# Mutating a minibinder against DNA phosphorothioation-associated protein 4

Our target is DNA phosphorothioation-associated protein 4 from Flavobacteriaceae: MTAQEFKSNITTKRPRYADSRIPLLEAFSEKGSRNADYSRFGPIYELYIYAMMLGIKRKTRLPLPPRNLTSDFLELGKWKRDSSLVDFLLMIIFTQTEDLSFDWNELEDMEEEQLNKVVSEVITLIEEYANGGLEYLETLWQKGELDTSHYMFIDLYKNLN

We start from this three-helix binder of 63 residues: MTPNERLAERMLRALDKLTGPDDSRSVRRLRRAARRIRRDPNIDPVDVYMEFYAEMRREERRR

The predicted pose of the binder on its target:
């Protein structure tokens, strides 16, 4: 089992988000938002990645609701033309060693059945950390504490402890 | 070895396997991010990831 085979499997997966997050995702993304600038994200996946890192920083994982209350993105490999985004996400997830049931060195010895389990585990971590970050953002939004200032997302992140 | 040094070594090993012979600018930037974590035992690696991501977004918007 090679790292390339693992990565290939990951790139075909479609991370999910709760349907309840759609108003937030649209409000702060270019598609379904008023203006694209530094206070907004472009495609919805950009906010999702920010939310994942916010969840990791806050150490907050939230399970997704049942599948029928979720939507999915395009395949991960299709989010950007530059393949480095997938590499970036995987590096981040592998640094969450307390959340993983396996180590990177073990991937090379895995059989197909174990590979499928590990791929699912990685996707679940992405989804749950993103959901944790989205929950925090939604809480701020509902309190009127999340705005569209020019540097809002940078400032929000810098003010975390 | 510090926790950040151990983490950075894991990141660099993972990058070597995930990218193979790829030496594009994007891959080199990811390696630099890992080396920054290795050099600074007090930096929070998530801050490095967020900074890297913010720079990636800025570059895309200039295009």

The site is mostly helical. The binder's first helix lies against the target's Met91, Thr95 and Trp104, and its second reaches target Phe88. The third crosses the target's Tyr50, Met53 and Tyr157, meeting Lys57 at one end and Glu46 and Lys80 at the other.

Every structure and binding effect here is computed, and none is measured in a laboratory. We compare each mutant with the parent sequence, meaning the best design so far, and carry mutations forward only when the mutant scores above it.

## Met50→Ile and Arg57→Gln

We begin with Met50→Ile and Arg57→Gln, which score about level with the parent sequence. Isoleucine keeps methionine's contacts with the target's Tyr50, Met53 and Tyr157. Glutamine gives up a salt bridge to target Glu46 but hydrogen-bonds to it and to Tyr50, perhaps an even trade.

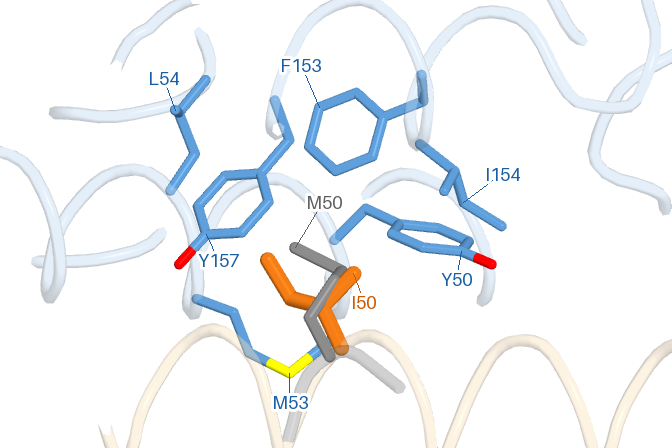
Met50→Ile, with the old side chain gray, the new one orange, and target residues including Tyr50, Met53 and Tyr157 blue. Only one of the repeated predictions is pictured each time, with dashes for its possible hydrogen bonds; a bond that most other predictions lack is treated as absent in the text.

## Leu18→Tyr and Ser26→Asn

With Leu18→Tyr and Ser26→Asn, predicted affinity hardly moves. On the first helix, tyrosine loses leucine's contact with target Trp104 while reaching the target's Ala3, Phe6, Met91 and Phe94. Asparagine adds hydrogen bonds to target Asp82 and Ser84. Notice that new contacts need not bring a gain.

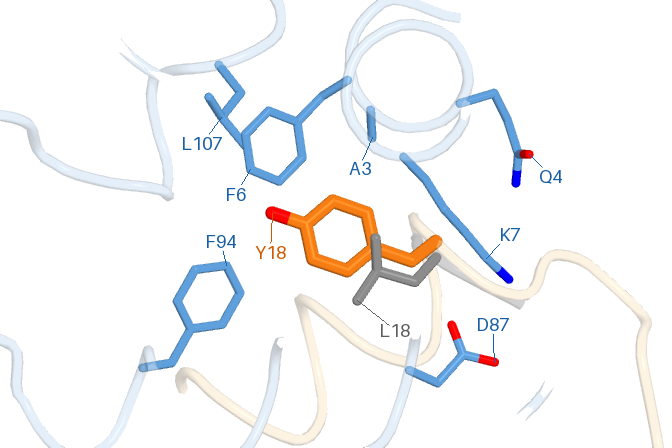
Leu18→Tyr among the target's Ala3, Phe6, Lys7 and Phe94.

## Leu7→Thr, Asn42→Asp, Tyr49→Phe and Arg57→Glu

The mutant combining Leu7→Thr, Asn42→Asp, Tyr49→Phe and Arg57→Glu roughly ties with the parent sequence. Threonine still meets target Thr95, and loop position 42 has no lasting partner. Phenylalanine cannot hydrogen-bond to Thr95 as tyrosine does, but rests against it and target Met91. Glutamate replaces the salt bridge to target Glu46 with a like-charge pairing, at no evident net cost.

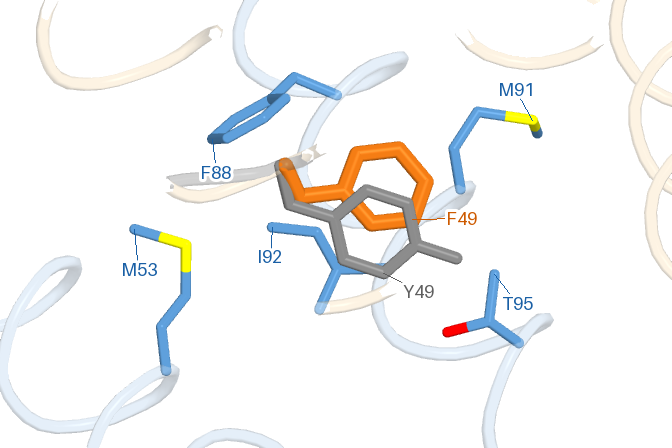
Tyr49→Phe beside the target's Phe88, Met91, Ile92 and Thr95.

## Glu60→Asp

Glu60→Asp alone makes little difference to the calculation. Near the end of the third helix, the shorter acid keeps both the salt bridge to target Lys80 and the proximity to negatively charged target Glu46.

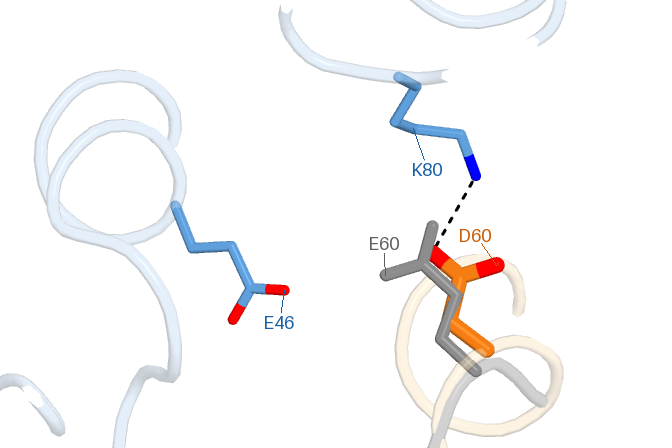
Glu60→Asp with the target's Glu46 and Lys80.

## Ala14→Ile

Now take Ala14→Ile: predicted affinity rises. Alanine, on the first helix, touches target Trp104, whereas isoleucine reaches target Phe94 as well. The larger hydrocarbon probably fills the space by these aromatic rings better, although binder Leu30 loses touch with target Met91. This mutant becomes the parent sequence.

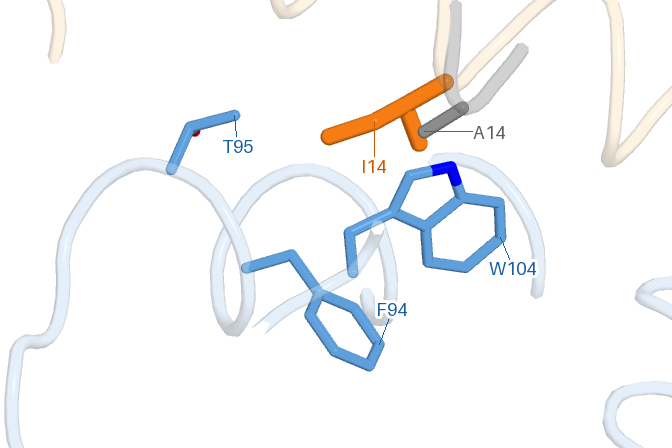
Ala14→Ile near the target's Phe94, Thr95 and Trp104.

## Met11→Leu, Tyr49→Arg, Arg57→Tyr and Glu60→Arg

Together, Met11→Leu, Tyr49→Arg, Arg57→Tyr and Glu60→Arg score far below the parent sequence. Leucine preserves methionine's contacts, and the salt bridge to target Glu46 passes from binder position 57 to 60. Arginine at 49, however, loses the ring's contacts with target Phe88 and Ile92. A charge beside that hydrophobic surface is a likely problem, though we cannot separate the mutations.

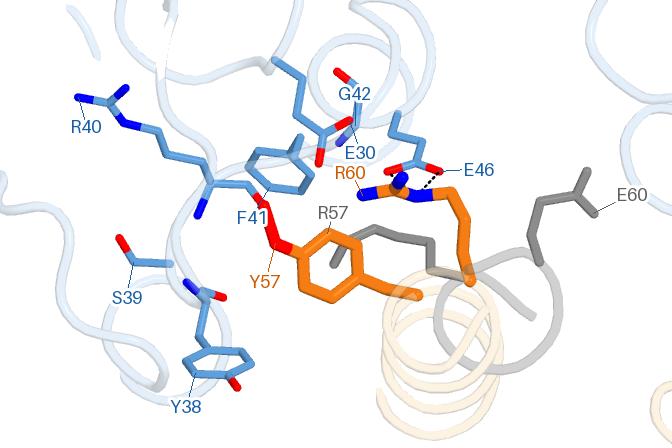
Arg57→Tyr and Glu60→Arg with the target's Tyr38, Arg40, Phe41 and Glu46.

## Tyr53→Phe and Arg58→Ala

Tyr53→Phe with Arg58→Ala is neither favored nor disfavored. Phenylalanine loses the hydrogen bond to the backbone of target Glu46 but stays against the target's Ile49, Met53 and Phe88, suggesting that the hydroxyl is dispensable. Binder position 58 has no consistent contact either way.

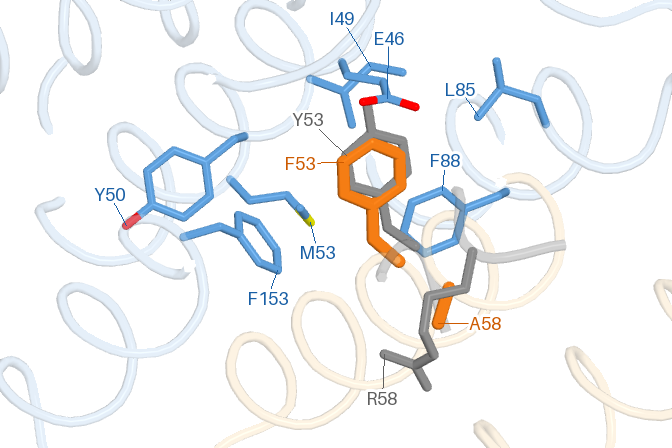
Tyr53→Phe and Arg58→Ala, shown with the target's Glu46, Ile49, Met53 and Phe88.

## Ile14→Val and Leu18→Tyr

Pair Ile14→Val with Leu18→Tyr and we get a poorer predicted binder. Valine still touches target Phe94 and Trp104, while tyrosine gives up leucine's contacts with the target's Lys7, Asp87, Leu90 and Trp104. The same tyrosine appears in an earlier neutral mutant, so the cost may come from the smaller valine or from the combination.

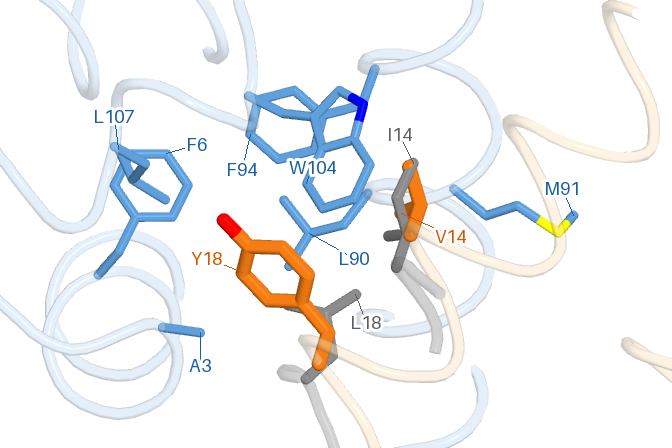
Ile14→Val and Leu18→Tyr among the target's Ala3, Phe6, Phe94 and Trp104.

## Val46→Leu and Asp47→Leu

Val46→Leu and Asp47→Leu are favored by the calculation. At the start of the third helix, Leu46 extends beyond valine's partner, target Lys57, to the target's Met53, Ile56 and Tyr157. Leu47 gives up aspartate's salt bridge and hydrogen bonds and lies along target Tyr157 and Lys158, while binder Asp44 picks up a hydrogen bond to that tyrosine. Broader hydrophobic contact plausibly outweighs the polar losses. Both leucines join the parent sequence.

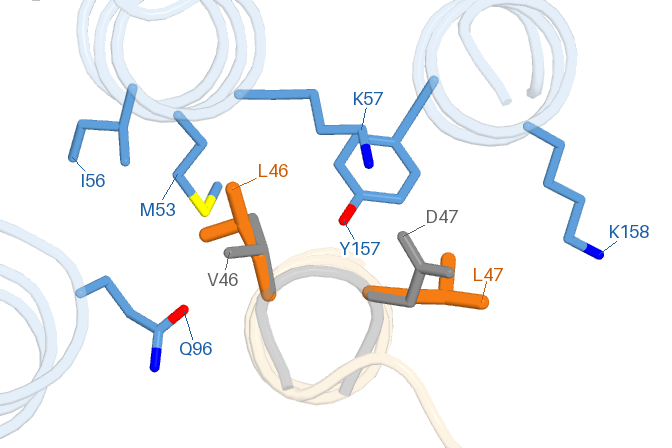
Val46→Leu and Asp47→Leu with the target's Met53, Ile56, Lys57 and Tyr157.

## Leu18→Tyr, Thr19→Tyr, Met50→Gln and Arg58→Phe

With Leu18→Tyr, Thr19→Tyr, Met50→Gln and Arg58→Phe, predicted affinity falls sharply. Binder Tyr18 loses the backbone hydrogen bonds to target Gln4 and Lys7, Tyr19 meets target Asp87, and Phe58 only grazes the surface. Glutamine brings a polar amide into a hydrophobic patch and loses target Phe153 and Tyr157. Binder positions 18 and 50 could both contribute.

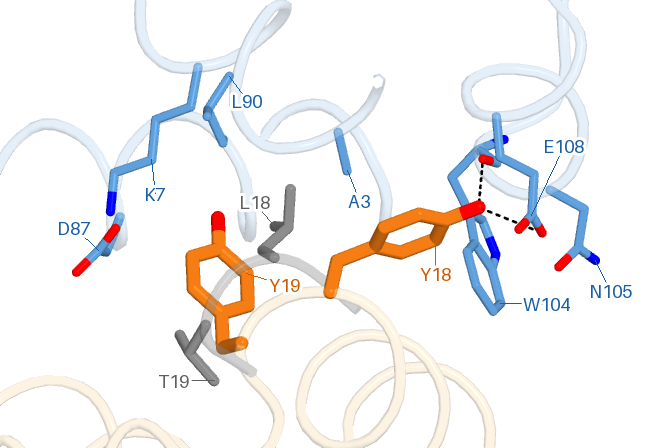
Leu18→Tyr and Thr19→Tyr near the target's Ala3, Asp87 and Trp104, with the old binder laid onto the new pose.

## Glu51→Gln

On its own, Glu51→Gln leaves predicted affinity about where it is. Either side chain merely brushes target Ile154, so the charge at this edge of the third helix seems unimportant.

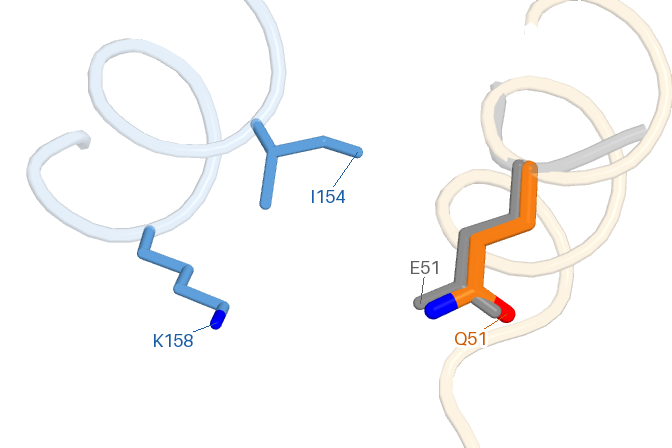
Glu51→Gln beside the target's Ile154 and Lys158.

## Leu30→Ala

The Leu30→Ala mutant scores below the parent sequence. Leucine reaches from the second helix to target Phe88 and Met91, and alanine holds neither. Binder Met50 also loses target Tyr50 and Phe153, so removing this bulk may loosen the fit farther away.

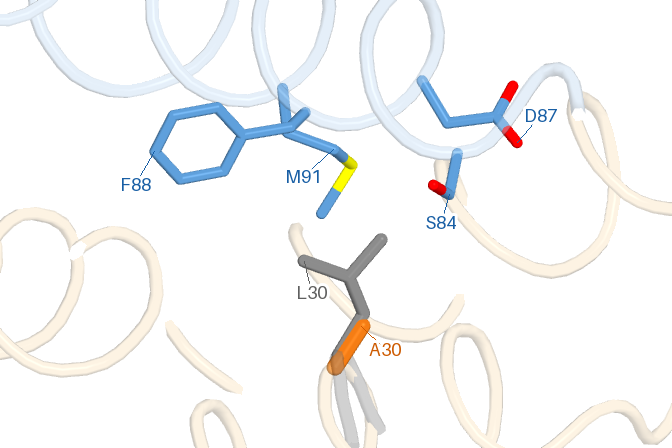
Leu30→Ala facing the target's Phe88 and Met91.

## Leu30→Met and Glu51→Gln

What about Leu30→Met with Glu51→Gln? It is a comparable predicted binder. Methionine keeps target Phe88 and exchanges Met91 for the target's Ser84 and Asp87, while glutamine settles against target Ile154. Another sizeable hydrophobic residue can apparently stand in for leucine.

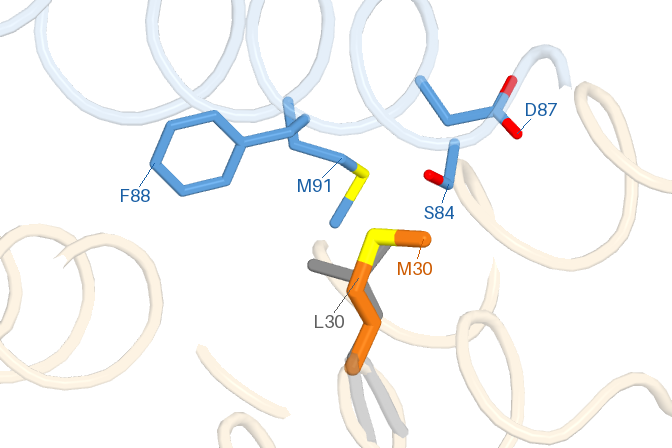
Leu30→Met with the target's Ser84, Asp87, Phe88 and Met91.

## Ala33→Leu, Glu51→Gln, Tyr53→Phe and Arg57→Glu

Ala33→Leu, Glu51→Gln, Tyr53→Phe and Arg57→Glu give a better predicted binder. Leucine reaches target Phe88 from the second helix, where alanine makes no lasting contact. Glutamine stays peripheral, phenylalanine keeps most of tyrosine's neighbors, and glutamate forfeits the salt bridge to target Glu46. Those last three have all appeared in neutral mutants, which makes Leu33 a tempting explanation, but no mutant isolates it. All four enter the parent sequence.

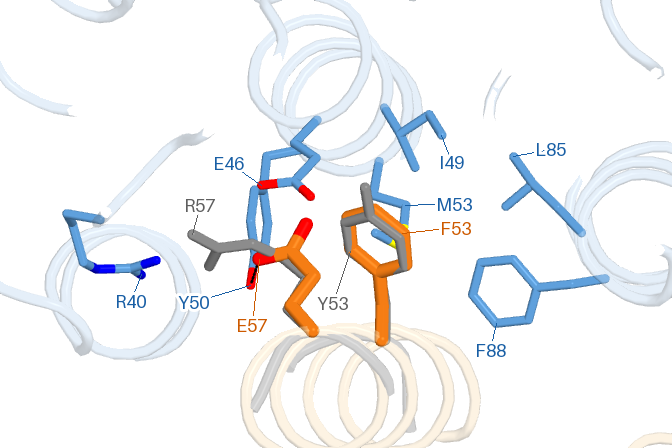
Tyr53→Phe and Arg57→Glu among the target's Glu46, Ile49, Tyr50 and Phe88.

## Leu30→Glu and Leu33→Ser

The calculation strongly disfavors Leu30→Glu with Leu33→Ser. Both leucines lean on target Phe88, whereas glutamate scarcely reaches it and serine has no stable partner. The second helix probably suffers from losing its hydrophobic footing, and an acid near target Asp87 may add to the cost.

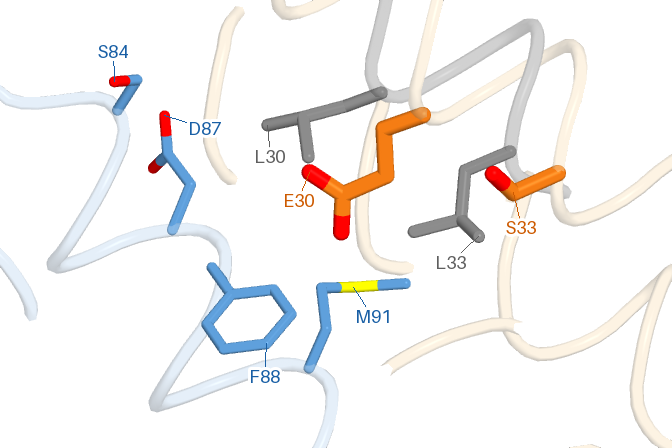
Leu30→Glu and Leu33→Ser opposite the target's Asp87, Phe88 and Met91.

## Ser26→Ile, Leu46→Thr, Tyr49→Trp and Glu57→Tyr

Next come Ser26→Ile, Leu46→Thr, Tyr49→Trp and Glu57→Tyr, making a much poorer predicted binder. Threonine loses leucine's spread across the target's Met53, Ile56, Lys57 and Gln96. Tryptophan keeps tyrosine's nonpolar contacts but lacks its hydrogen bonds to target Met91 and Thr95, and isoleucine drops one to target Asp82. New contacts, including those of binder Tyr57 with target Tyr38 and Phe41, evidently do not compensate.

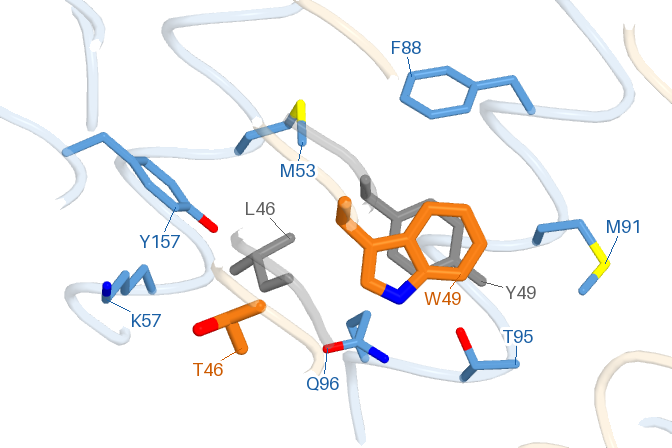
Tyr49→Trp and Leu46→Thr with the target's Met53, Phe88, Thr95 and Tyr157.

## Gly20→His, Leu46→Asp, Arg58→Gln and Arg61→Glu

For Gly20→His, Leu46→Asp, Arg58→Gln and Arg61→Glu, predicted affinity falls steeply. Histidine meets target Gln4, and binder position 58 remains marginal. Aspartate gains a salt bridge to target Lys57 but abandons the target's Met53, Ile56 and Gln96. Glutamate trades hydrogen bonds with the target backbone at Ser39 and Arg40 for a like charge near Glu46. Lost hydrophobic contact and repulsion are both plausible causes.

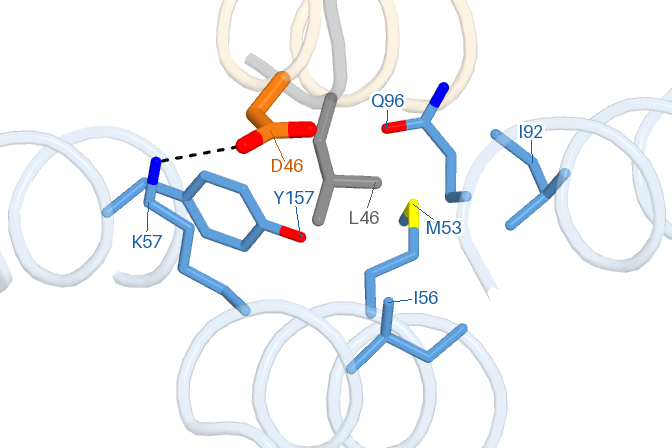
Leu46→Asp among the target's Met53, Ile56, Lys57 and Tyr157.

## Leu30→Pro, Met50→Ser, Glu57→Met and Arg61→Lys

The mutant carrying Leu30→Pro, Met50→Ser, Glu57→Met and Arg61→Lys scores far below the parent sequence. Proline loses target Phe88 and may distort the second helix. Small, polar serine lets go of the target's Tyr50, Leu54, Ile154 and Tyr157. The other changes look milder, since methionine still meets target Glu46 and lysine still bonds to the backbone of target Arg40.

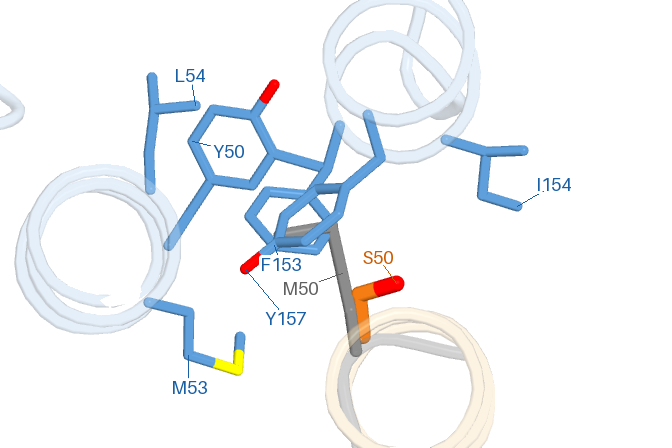
Met50→Ser with the target's Tyr50, Met53, Phe153 and Tyr157.

## Glu60→Ser

Glu60→Ser leaves predicted affinity essentially unchanged. A hydrogen bond replaces the salt bridge to target Lys80, and the like charge near target Glu46 disappears. The two effects may cancel, and we keep the parent sequence.

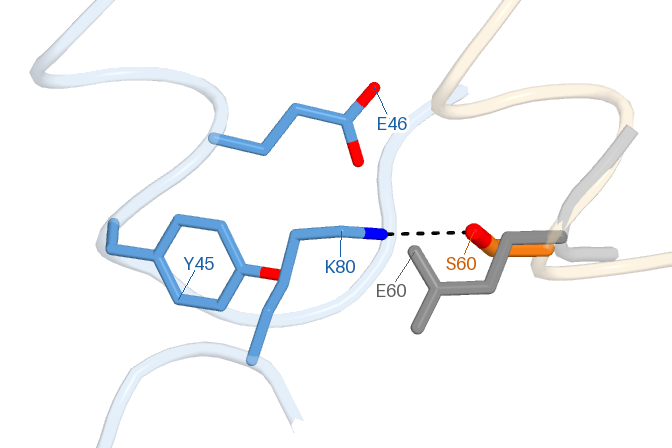
Glu60→Ser near the target's Tyr45, Glu46 and Lys80.

## The mutations carried forward

Our best design carries Ala14→Ile, Ala33→Leu, Val46→Leu, Asp47→Leu, Glu51→Gln, Tyr53→Phe and Arg57→Glu. It scores far above the starting design, and its interface is predicted with confidence.

Here is its sequence: MTPNERLAERMLRILDKLTGPDDSRSVRRLRRLARRIRRDPNIDPLLVYMQFFAEMEREERRR

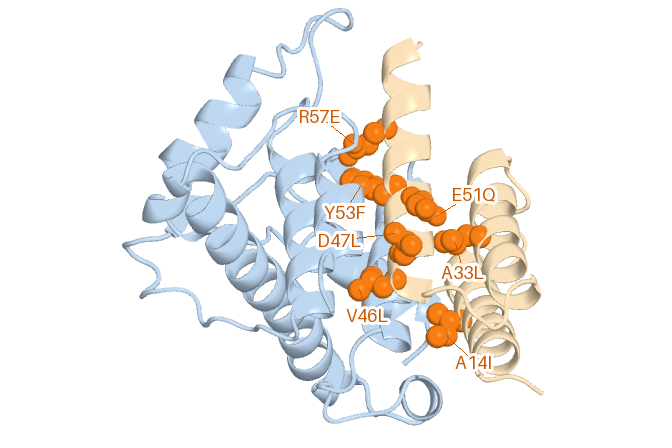
The whole final complex, with the target pale blue, the binder pale orange, and side chains that differ from the start as orange spheres.

## What this target wants from a binder

The predictions favor substantial hydrophobic side chains on all three helices. On the first, isoleucine at 14, beside target Trp104, is the one gain we can assign to a single mutation. Leucine is the safer choice at 18, since no tyrosine mutant there improves. On the second helix, the calculation favors covering target Phe88 with leucine or methionine at 30, and probably with leucine at 33.

On the third helix, it favors the leucine pair at 46 and 47 against target Tyr157, and an aromatic ring, tyrosine or phenylalanine, at both 49 and 53. Position 50 suits methionine and appears to tolerate isoleucine. Binder positions 51 and 60 accept the polar replacements tried singly, and the salt bridge from 57 to target Glu46 seems expendable.

What the predictions warn against is shrinking Leu30, or putting charged or nonaromatic polar residues at binder positions 30, 33, 46, 49 or 50. Every large drop includes such a change, although always alongside other mutations. In these models, keeping the target's hydrophobic surface covered appears to matter more than adding a salt bridge.